Side-chain swaps in a minibinder against a bacterial sensor histidine kinase

Target, a bacterial sensor histidine kinase (possibly a single domain of it): PEQRAVFASARVMLQNNIRTLRAMTSELYPPDLEELGLKASIMRLEAPLVERGIAFTVEIPDKLELDRDRTALVYRVAREALVNATKHSLAQSVAIRIEQSGPRTQITVADDGMGFDPDEPRPEGHFGLRILGDTIHQAGGILELRSKPGAGTTVTATFGAPSSDR

Starting binder, 86 residues: SRAMDMLIVSIILKIADVEEEIAKKFYKLFKRYIKLYRELGGDDPEAKEAIRKYEKKIEKLEKVFASIKEIRKMMKDFVEAMEAQQ

Modelled complex:
């Protein structure tokens, strides 16, 4: 009986550890994404754009074959790109397009705002996207940021491109 | 029974192993985020706030590692005590 009390103690400790680790999974896979799916989760990002009168369009395939990790990365690209687009308060529109062709998946987020010179440092400048780019690279993808003053900004992430697909 | 107790020990240790594997992945990720924010952000308040956030998560992971170490010690001690009763 007293020896078996150690099993109850271990169980509680394991449960506490699981609780801690589950709280951290939101950094990788937001709960809303799991319950609502990718399209609905992206559509919910519209609210700050509506408040500013910015047109928001989304093109997502009806069937999108992505594993859980890549789905979360696609959502994070959309979220971070929209945050950066709202910092360009003169944009009149933002468009998100997700395309999948064979093993390749691509998300593009484009705005028609003021843009910036990507070769110059920015104080607040795109930390979320730069950090995410490292994670995307580790997942076999590429994150590109294209902008120039007066011409808006485009963020593109591509996954699954074959390295030796002849 | 002794057989049942050893099964329970085995299950507890397997769960601890899975928890440790997951915790190590988060630990490596958050350490990398801290490094990148320091390299990219300098004294920027947004970067400093992000670093503080991830340092708190690292502290929680260190407690998980300590918890797993204690669980393994508890199971080792239990098995040794049970074997000593032969």
């Amino acid at each position: 009986p007293e020896q078996r009390a150690v099993f109850a103690s271990a169980r509680v400790m394991l449960q506490n550890n699981i609780r801690t680790l589950r709280a951290m999974t939101s950094e990788l896979y937001p709960p809303d994404l799991e319950e609502l799916g990718l399209k609905a989760s992206i559509m919910r990002l519209e609210a700050p754009l509506v408040e500013r009168g910015i047109a928001f369009t989304v093109e997502i395939p009806d069937k999108l074959e992505l594993d859980r990790d890549r789905t979360a990365l696609v959502y994070r690209v959309a979220r971070e790109a929209l945050v950066n687009a709202t910092k360009h308060s003169l944009a009149q529109s933002v468009a998100i397009r997700i395309e999948q062709s064979g093993p390749r998946t691509q998300i593009t987020v484009a705005d028609d705002g003021m843009g910036f010179d990507p070769d110059e440092p920015r104080p607040e400048g795109h930390f979320g996207l730069r950090i995410l780019g490292d994670t995307i690279h580790q997942a076999g993808g590429i994150l590109e940021l294209r902008s120039k003053p007066g011409a808006g900004t485009t963020v593109t992430a591509t996954f699954g491109a074959p390295s030796s697909d002849r | 029974s002794r057989a049942m107790d050893m099964l329970i020990v085995s299950i507890i240790l397997k769960i601890a192993d899975v928890e440790e594997e997951i915790a190590k992945k988060f630990y490596k990720l958050f350490k990398r985020y801290i490094k990148l924010y320091r390299e990219l952000g300098g004294d920027d308040p947004e970067a400093k706030e992000a670093i503080r956030k991830y340092e708190k998560k690292i502290e929680k992971l260190e407690k998980v590692f300590a918890s797993i170490k204690e669980i393994r010690k508890m199971m080792k001690d239990f098995v040794e005590a049970m074997e000593a009763q032969q």

The site is largely helical. One stretch of the target, from Q3 to L28, presents hydrophobic side chains such as F7, M13, L14, L21 and M24 alongside the polar N17 and E27. A second presents F127, R130, I131, D134 and T135. The binder lays two helices across this surface.

All structures and outcomes here come from computation, and no affinity has been measured. Each round makes swaps in the reference, the best design so far, which begins as the starting binder. Swapped positions always belong to the binder.

Round 1. E19→L + K56→R leaves predicted affinity about level. In the first helix, E19 lies against target L14, N17, I18 and L21 and hydrogen-bonds to N17. Leucine keeps only I18 and L21, while position 56, in the second helix, stays off the interface. Binder A23 newly reaches target L21, and the salt bridge from binder K53 to target E27 disappears. Added hydrophobicity may offset the lost polar contacts, but the reference stays.

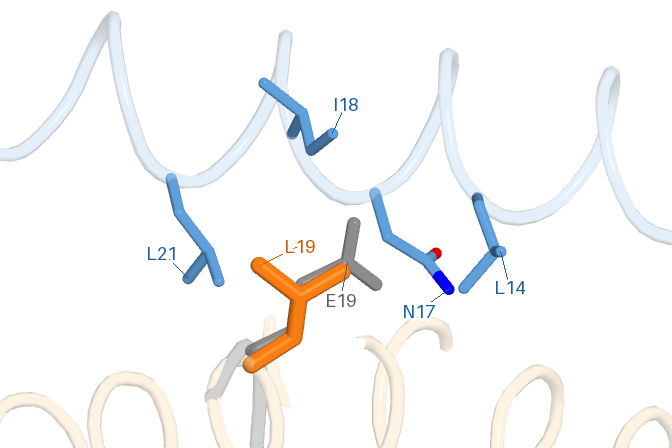
E19→L beside target L14, N17, I18 and L21, with the old side chain in gray, the new one in orange and target residues in blue. Here and below, any dashes link polar atoms that lie close in one sampled model; the discussion ignores those that don't recur across predictions.

Round 2. E19→D + K60→G is computed to be roughly neutral. The shorter aspartate reaches only target L21 and makes no hydrogen bond to N17. Glycine gives up the lysine's contact with target M24 and merely grazes T20. Neither original side chain appears essential, and neither swap is kept.

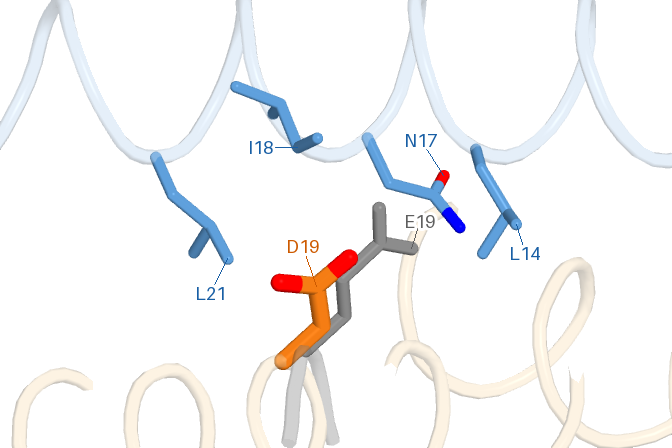
E19→D with target L14, N17, I18 and L21.

Round 3. With L40→W + K60→A, predicted affinity rises. Near the end of the first helix, L40 rests against target F127 and R130. Tryptophan instead lies against R130 and I131 and forms a backbone hydrogen bond with target R122. A60 only brushes target T20 and M24, but binder K57 now reaches M24, and binder Y33 gains a hydrogen bond to target T135. The broad indole ring plausibly covers this patch better, although its effect is not isolated. Both swaps enter the reference.

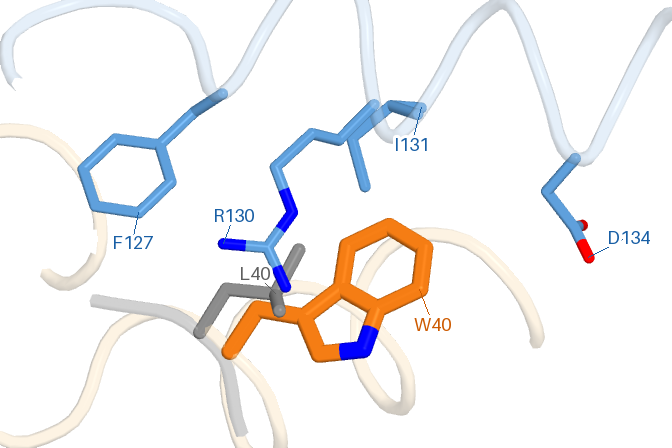
L40→W with target F127, R130, I131 and D134.

Round 4. V9→I + E19→R + A60→E makes little difference by the score. Isoleucine meets target F7 as valine does, and E60 touches target M24. R19 keeps target I18 and L21 but not L14 or N17, and binder I12 also loses L14. Position 19 has now accepted hydrophobic, acidic and basic replacements, which suggests that its charge matters little. The reference is unchanged.

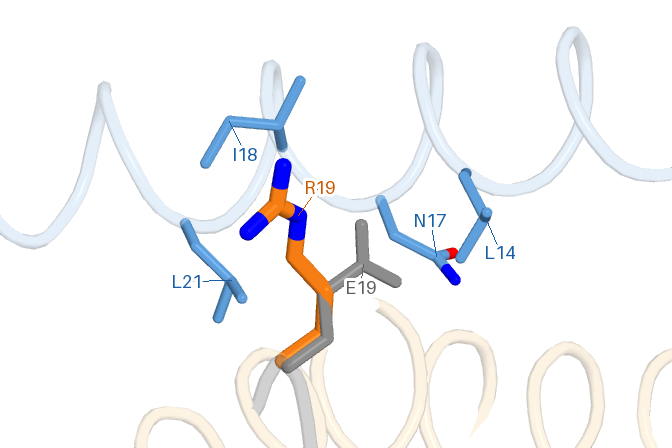
E19→R with target L14, N17, I18 and L21.

Round 5. L36→Y + F78→L gives a predicted loss. Y36 retains the leucine's contacts with target I131 and D134 and adds a hydrogen bond to D134. Late in the second helix, L78 meets the same target residues as phenylalanine: Q3, V6 and F7. However, binder W40 loses target I131, binder Y33 loses T135 and binder K57 loses M24. Tyrosine may crowd its neighbors, or leucine may cover less surface than the ring. The pair is dropped.

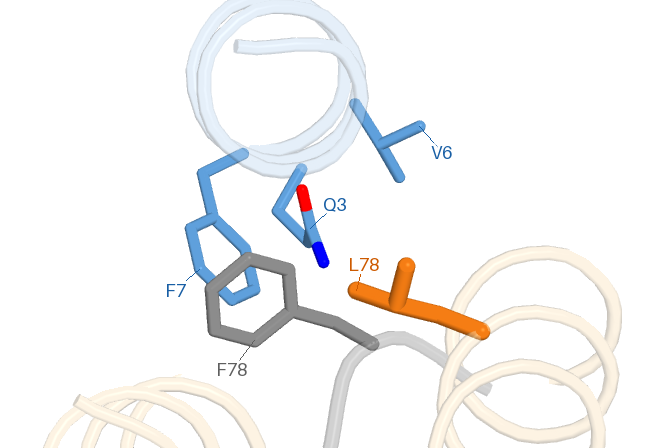
F78→L with target Q3, V6 and F7.

Round 6. Predicted affinity holds steady after Y33→Q + L61→T. Midway along the first helix, Y33 touches target I131 and hydrogen-bonds to target R76 and T135, whereas glutamine keeps only the T135 bond. Threonine preserves the leucine's contact with target M24, although binder K57 loses its own. The aromatic ring at 33 seems dispensable, but the reference stands.

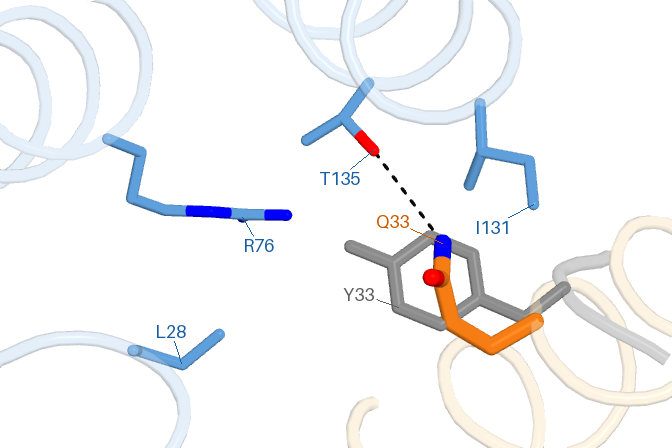
Y33→Q with target L28, R76, I131 and T135.

Round 7. L36→Q + M75→D is computed to be unfavorable. Glutamine keeps target I131 but leaves D134, and the salt bridge from binder R32 to D134 also goes. In the second helix, M75 lies against target F7, while aspartate makes no lasting contact. A short, charged side chain is a poor partner for a phenyl ring, though either swap could be responsible. Both are discarded.

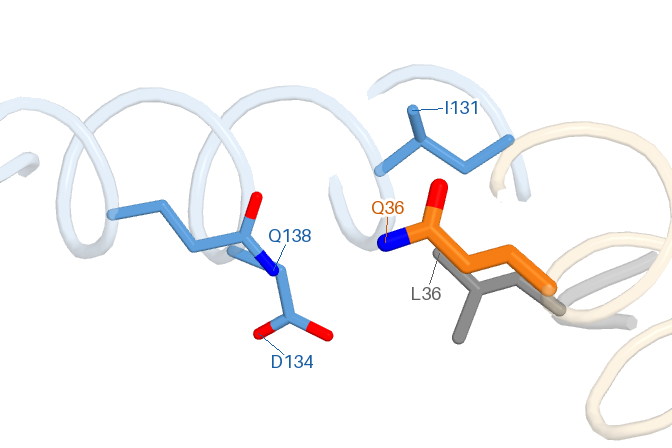
L36→Q with target I131, D134 and Q138.

Round 8. F26→L + E70→D is expected neither to help nor to hurt. In the first helix, F26 spans target M24, T25 and L28, and leucine still covers M24 and T25. In the second, aspartate only skims target M13, which the longer glutamate lies against. Binder W40 picks up target F127. A smaller hydrophobic residue appears adequate at 26, and the reference remains.

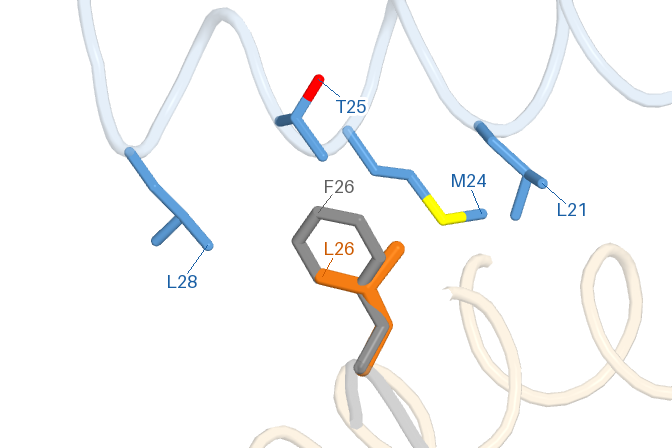
F26→L with target L21, M24, T25 and L28.

Round 9. Predicted affinity falls with W40→Y + K57→R. Tyrosine makes only glancing contact with target F127 and I131, losing the tryptophan's hold on R130 and its backbone bond with R122. Arginine preserves the lysine's contact with target M24 and its salt bridge to E27. The smaller ring at 40 is therefore the likelier cause, consistent with round 3. W40 and K57 stay.

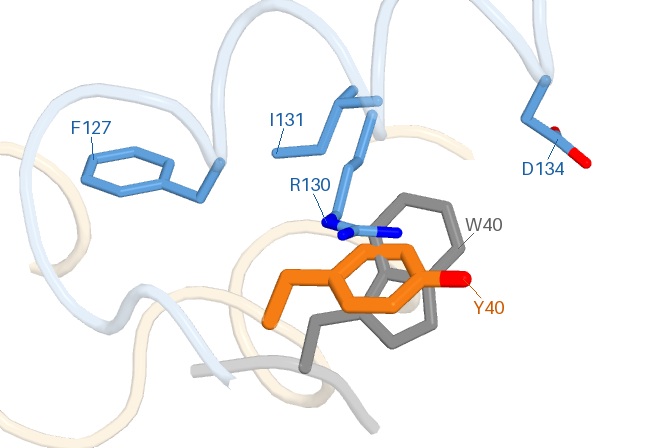
W40→Y with target F127, R130, I131 and D134.

Round 10. F26→L + Y33→R comes out about even by the score. This time L26 touches target M24 and L28. R33 keeps target I131 and forms a salt bridge with target E27, but sits near the like-charged target R76. Binder F30 also reaches E27, while binder K53 and K57 lose their salt bridges to it. The new ion pair seems merely to replace existing ones, and nothing is carried forward.

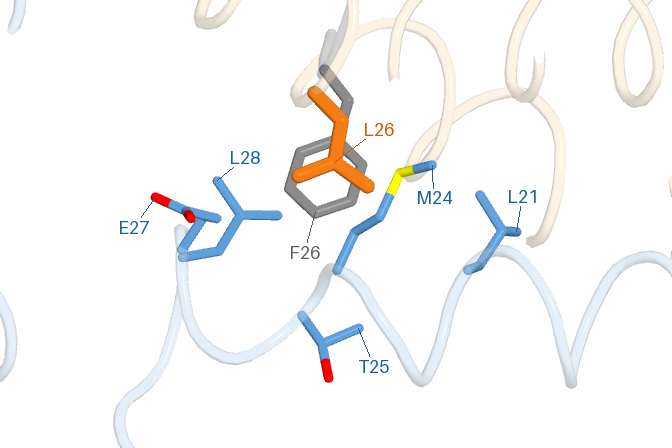
F26→L with target L21, M24, T25, E27 and L28.

Round 11. F30→Y + Y37→L yields a predicted gain. Both first-helix positions keep their target partners, M24 for position 30 and F127 and I131 for position 37. Elsewhere, binder Y33 loses its bond to target R76, binder L36 loses I131, and binder K53 loses its salt bridge to E27. Leucine may fit the hydrophobic patch more comfortably, but the contacts do not explain the gain. This design becomes the reference.

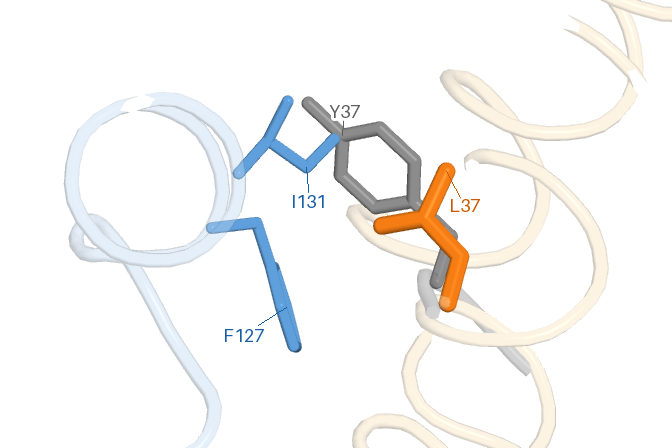
Y37→L with target F127 and I131.

Round 12. After I15→M + F26→E + R32→P, predicted affinity falls sharply. Methionine keeps the isoleucine's contact with target L14. E26 hardly reaches target M24 and T25 and loses L28, and proline removes the salt bridge to target D134. Other contacts shift too, including the loss of the bond from binder Y33 to target T135. Glutamate puts charge on a mostly hydrophobic patch, and proline probably distorts the first helix, so both are suspects. The reference is retained.

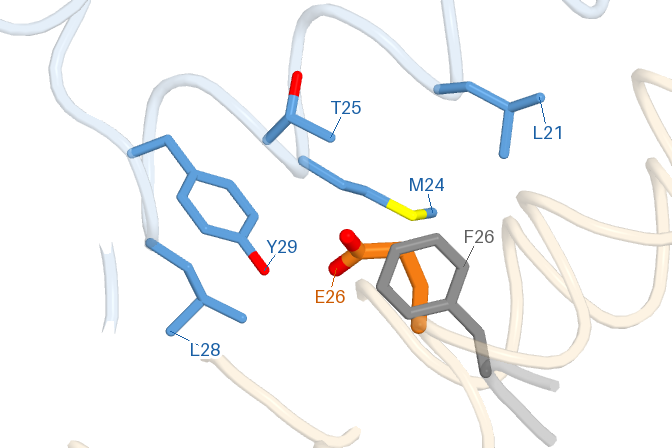
F26→E with target L21, M24, T25, L28 and Y29.

Round 13. R32→V + V64→N is inferior by the score. Valine cannot form the salt bridge with target D134 and scarcely reaches it. In the second helix, N64 keeps the contacts with target N17 and T20 and adds a hydrogen bond to the N17 backbone. Binder E19, however, loses target N17 and I18, and binder E46 comes near the like-charged target E124. Both replacements of R32 accompany losses, suggesting that its ion pair is useful. Neither swap is adopted.

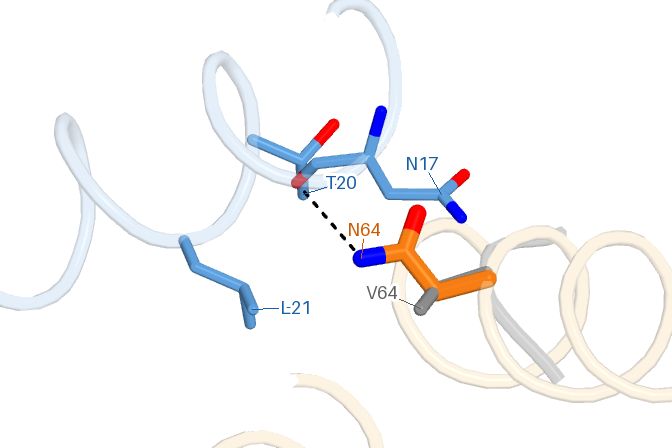
V64→N with target N17, T20 and L21.

Round 14. L29→Y + E70→Q is expected to hurt. L29, in the first helix, has no persistent target partner, whereas tyrosine touches target L28 and hydrogen-bonds to R76. Binder Y33 also regains its bond to R76, and Q70 meets target M13 as glutamate does. Binder E46 loses target F127, but the contacts offer no clear explanation for the decline. The reference holds.

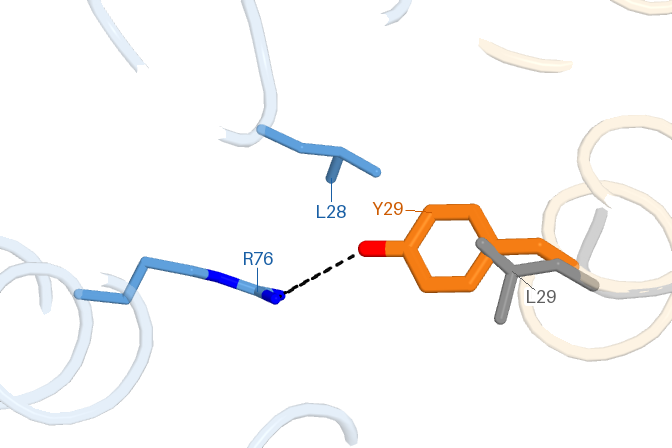
L29→Y with target L28 and R76.

Round 15. G41→V + E70→G + A81→Q lowers predicted affinity. At the end of the first helix, G41 grazes target F127, and valine grazes R122 instead. G70 nearly loses target M13, while position 81 stays clear of the target. Binder W40 loses target I131. Valine may disturb the turn next to W40, and glycine may loosen the second helix, but these effects cannot be separated. All are discarded.

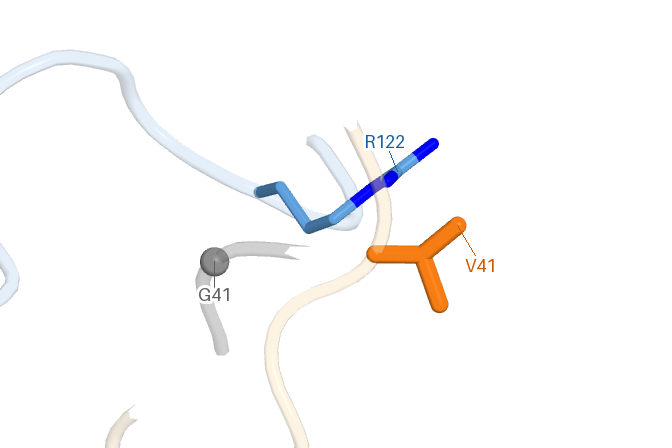
G41→V near target R122, with the old binder laid onto the new pose.

Round 16. Y33→Q + A50→M + E70→Q is computed to be favorable. Q33 keeps target I131 but lacks the tyrosine's bond to T135, and Q70 still meets target M13. Early in the second helix, A50 makes no regular contact, whereas methionine reaches target F127. Y33→Q appeared in a neutral round and E70→Q in an unfavorable one, so the flexible, hydrophobic M50 is the most plausible contributor, though it is never tested alone. All three swaps are kept.

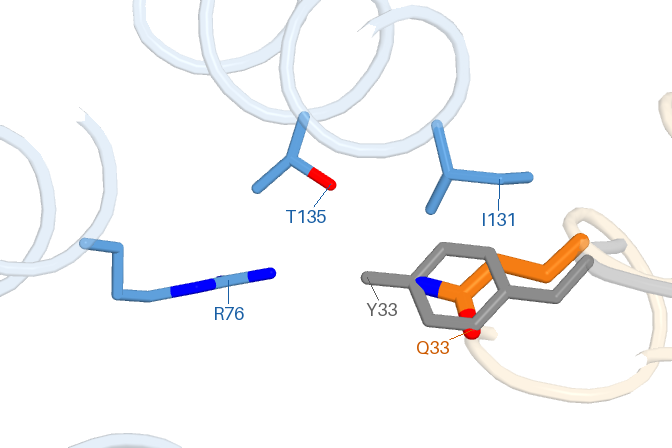
Y33→Q with target R76, I131 and T135.

The best design overall is that of round 16, carrying F30→Y + Y33→Q + Y37→L + L40→W + A50→M + K60→A + E70→Q. Its predicted affinity is far above that of the starting binder, and its interface is modelled with confidence.

Final binder: SRAMDMLIVSIILKIADVEEEIAKKFYKLYKRQIKLLREWGGDDPEAKEMIRKYEKKIEALEKVFASIKQIRKMMKDFVEAMEAQQ

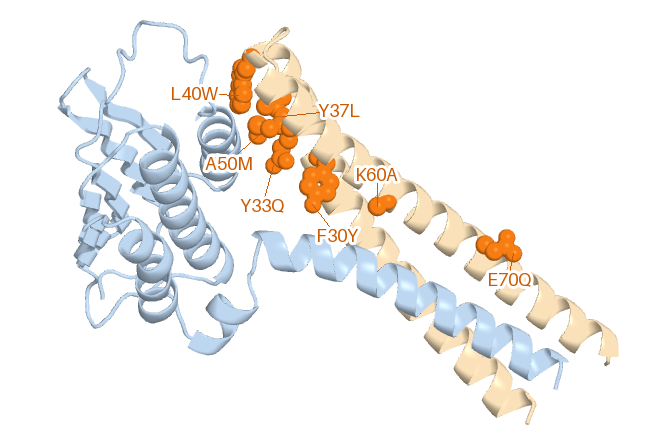
The final complex, with the target in pale blue, the binder in pale orange and side chains that differ from the start as orange spheres.

The predictions favor hydrophobic coverage of both target stretches. Around target F127, R130 and I131, the preferred binder has a large aromatic ring at 40, leucine at 37 and methionine at 50. Along the other stretch, binder I8, V9, I12, I15, I71, M74, M75 and F78 cover the surface from target V6 to L14, although several of these are never varied. Binder I22, F26, Y30 and L61 continue that coverage from target L21 to L28, with either phenylalanine or leucine serving at 26.

Among polar contacts, the predictions support keeping binder R32 opposite target D134, and the best design also pairs binder K57 with target E27. Binder positions 19, 33 and 60 tolerate varied side chains. New hydrogen bonds from positions 29, 36 and 64 all occur in designs with predicted losses, so an extra bond is no assurance of a gain.

The predictions argue against proline within the first helix, acidic residues at 26 or 75, a smaller ring at 40, and replacing L36 with tyrosine or glutamine or G41 with valine. Each of these cautions is an inference from swaps made in combination.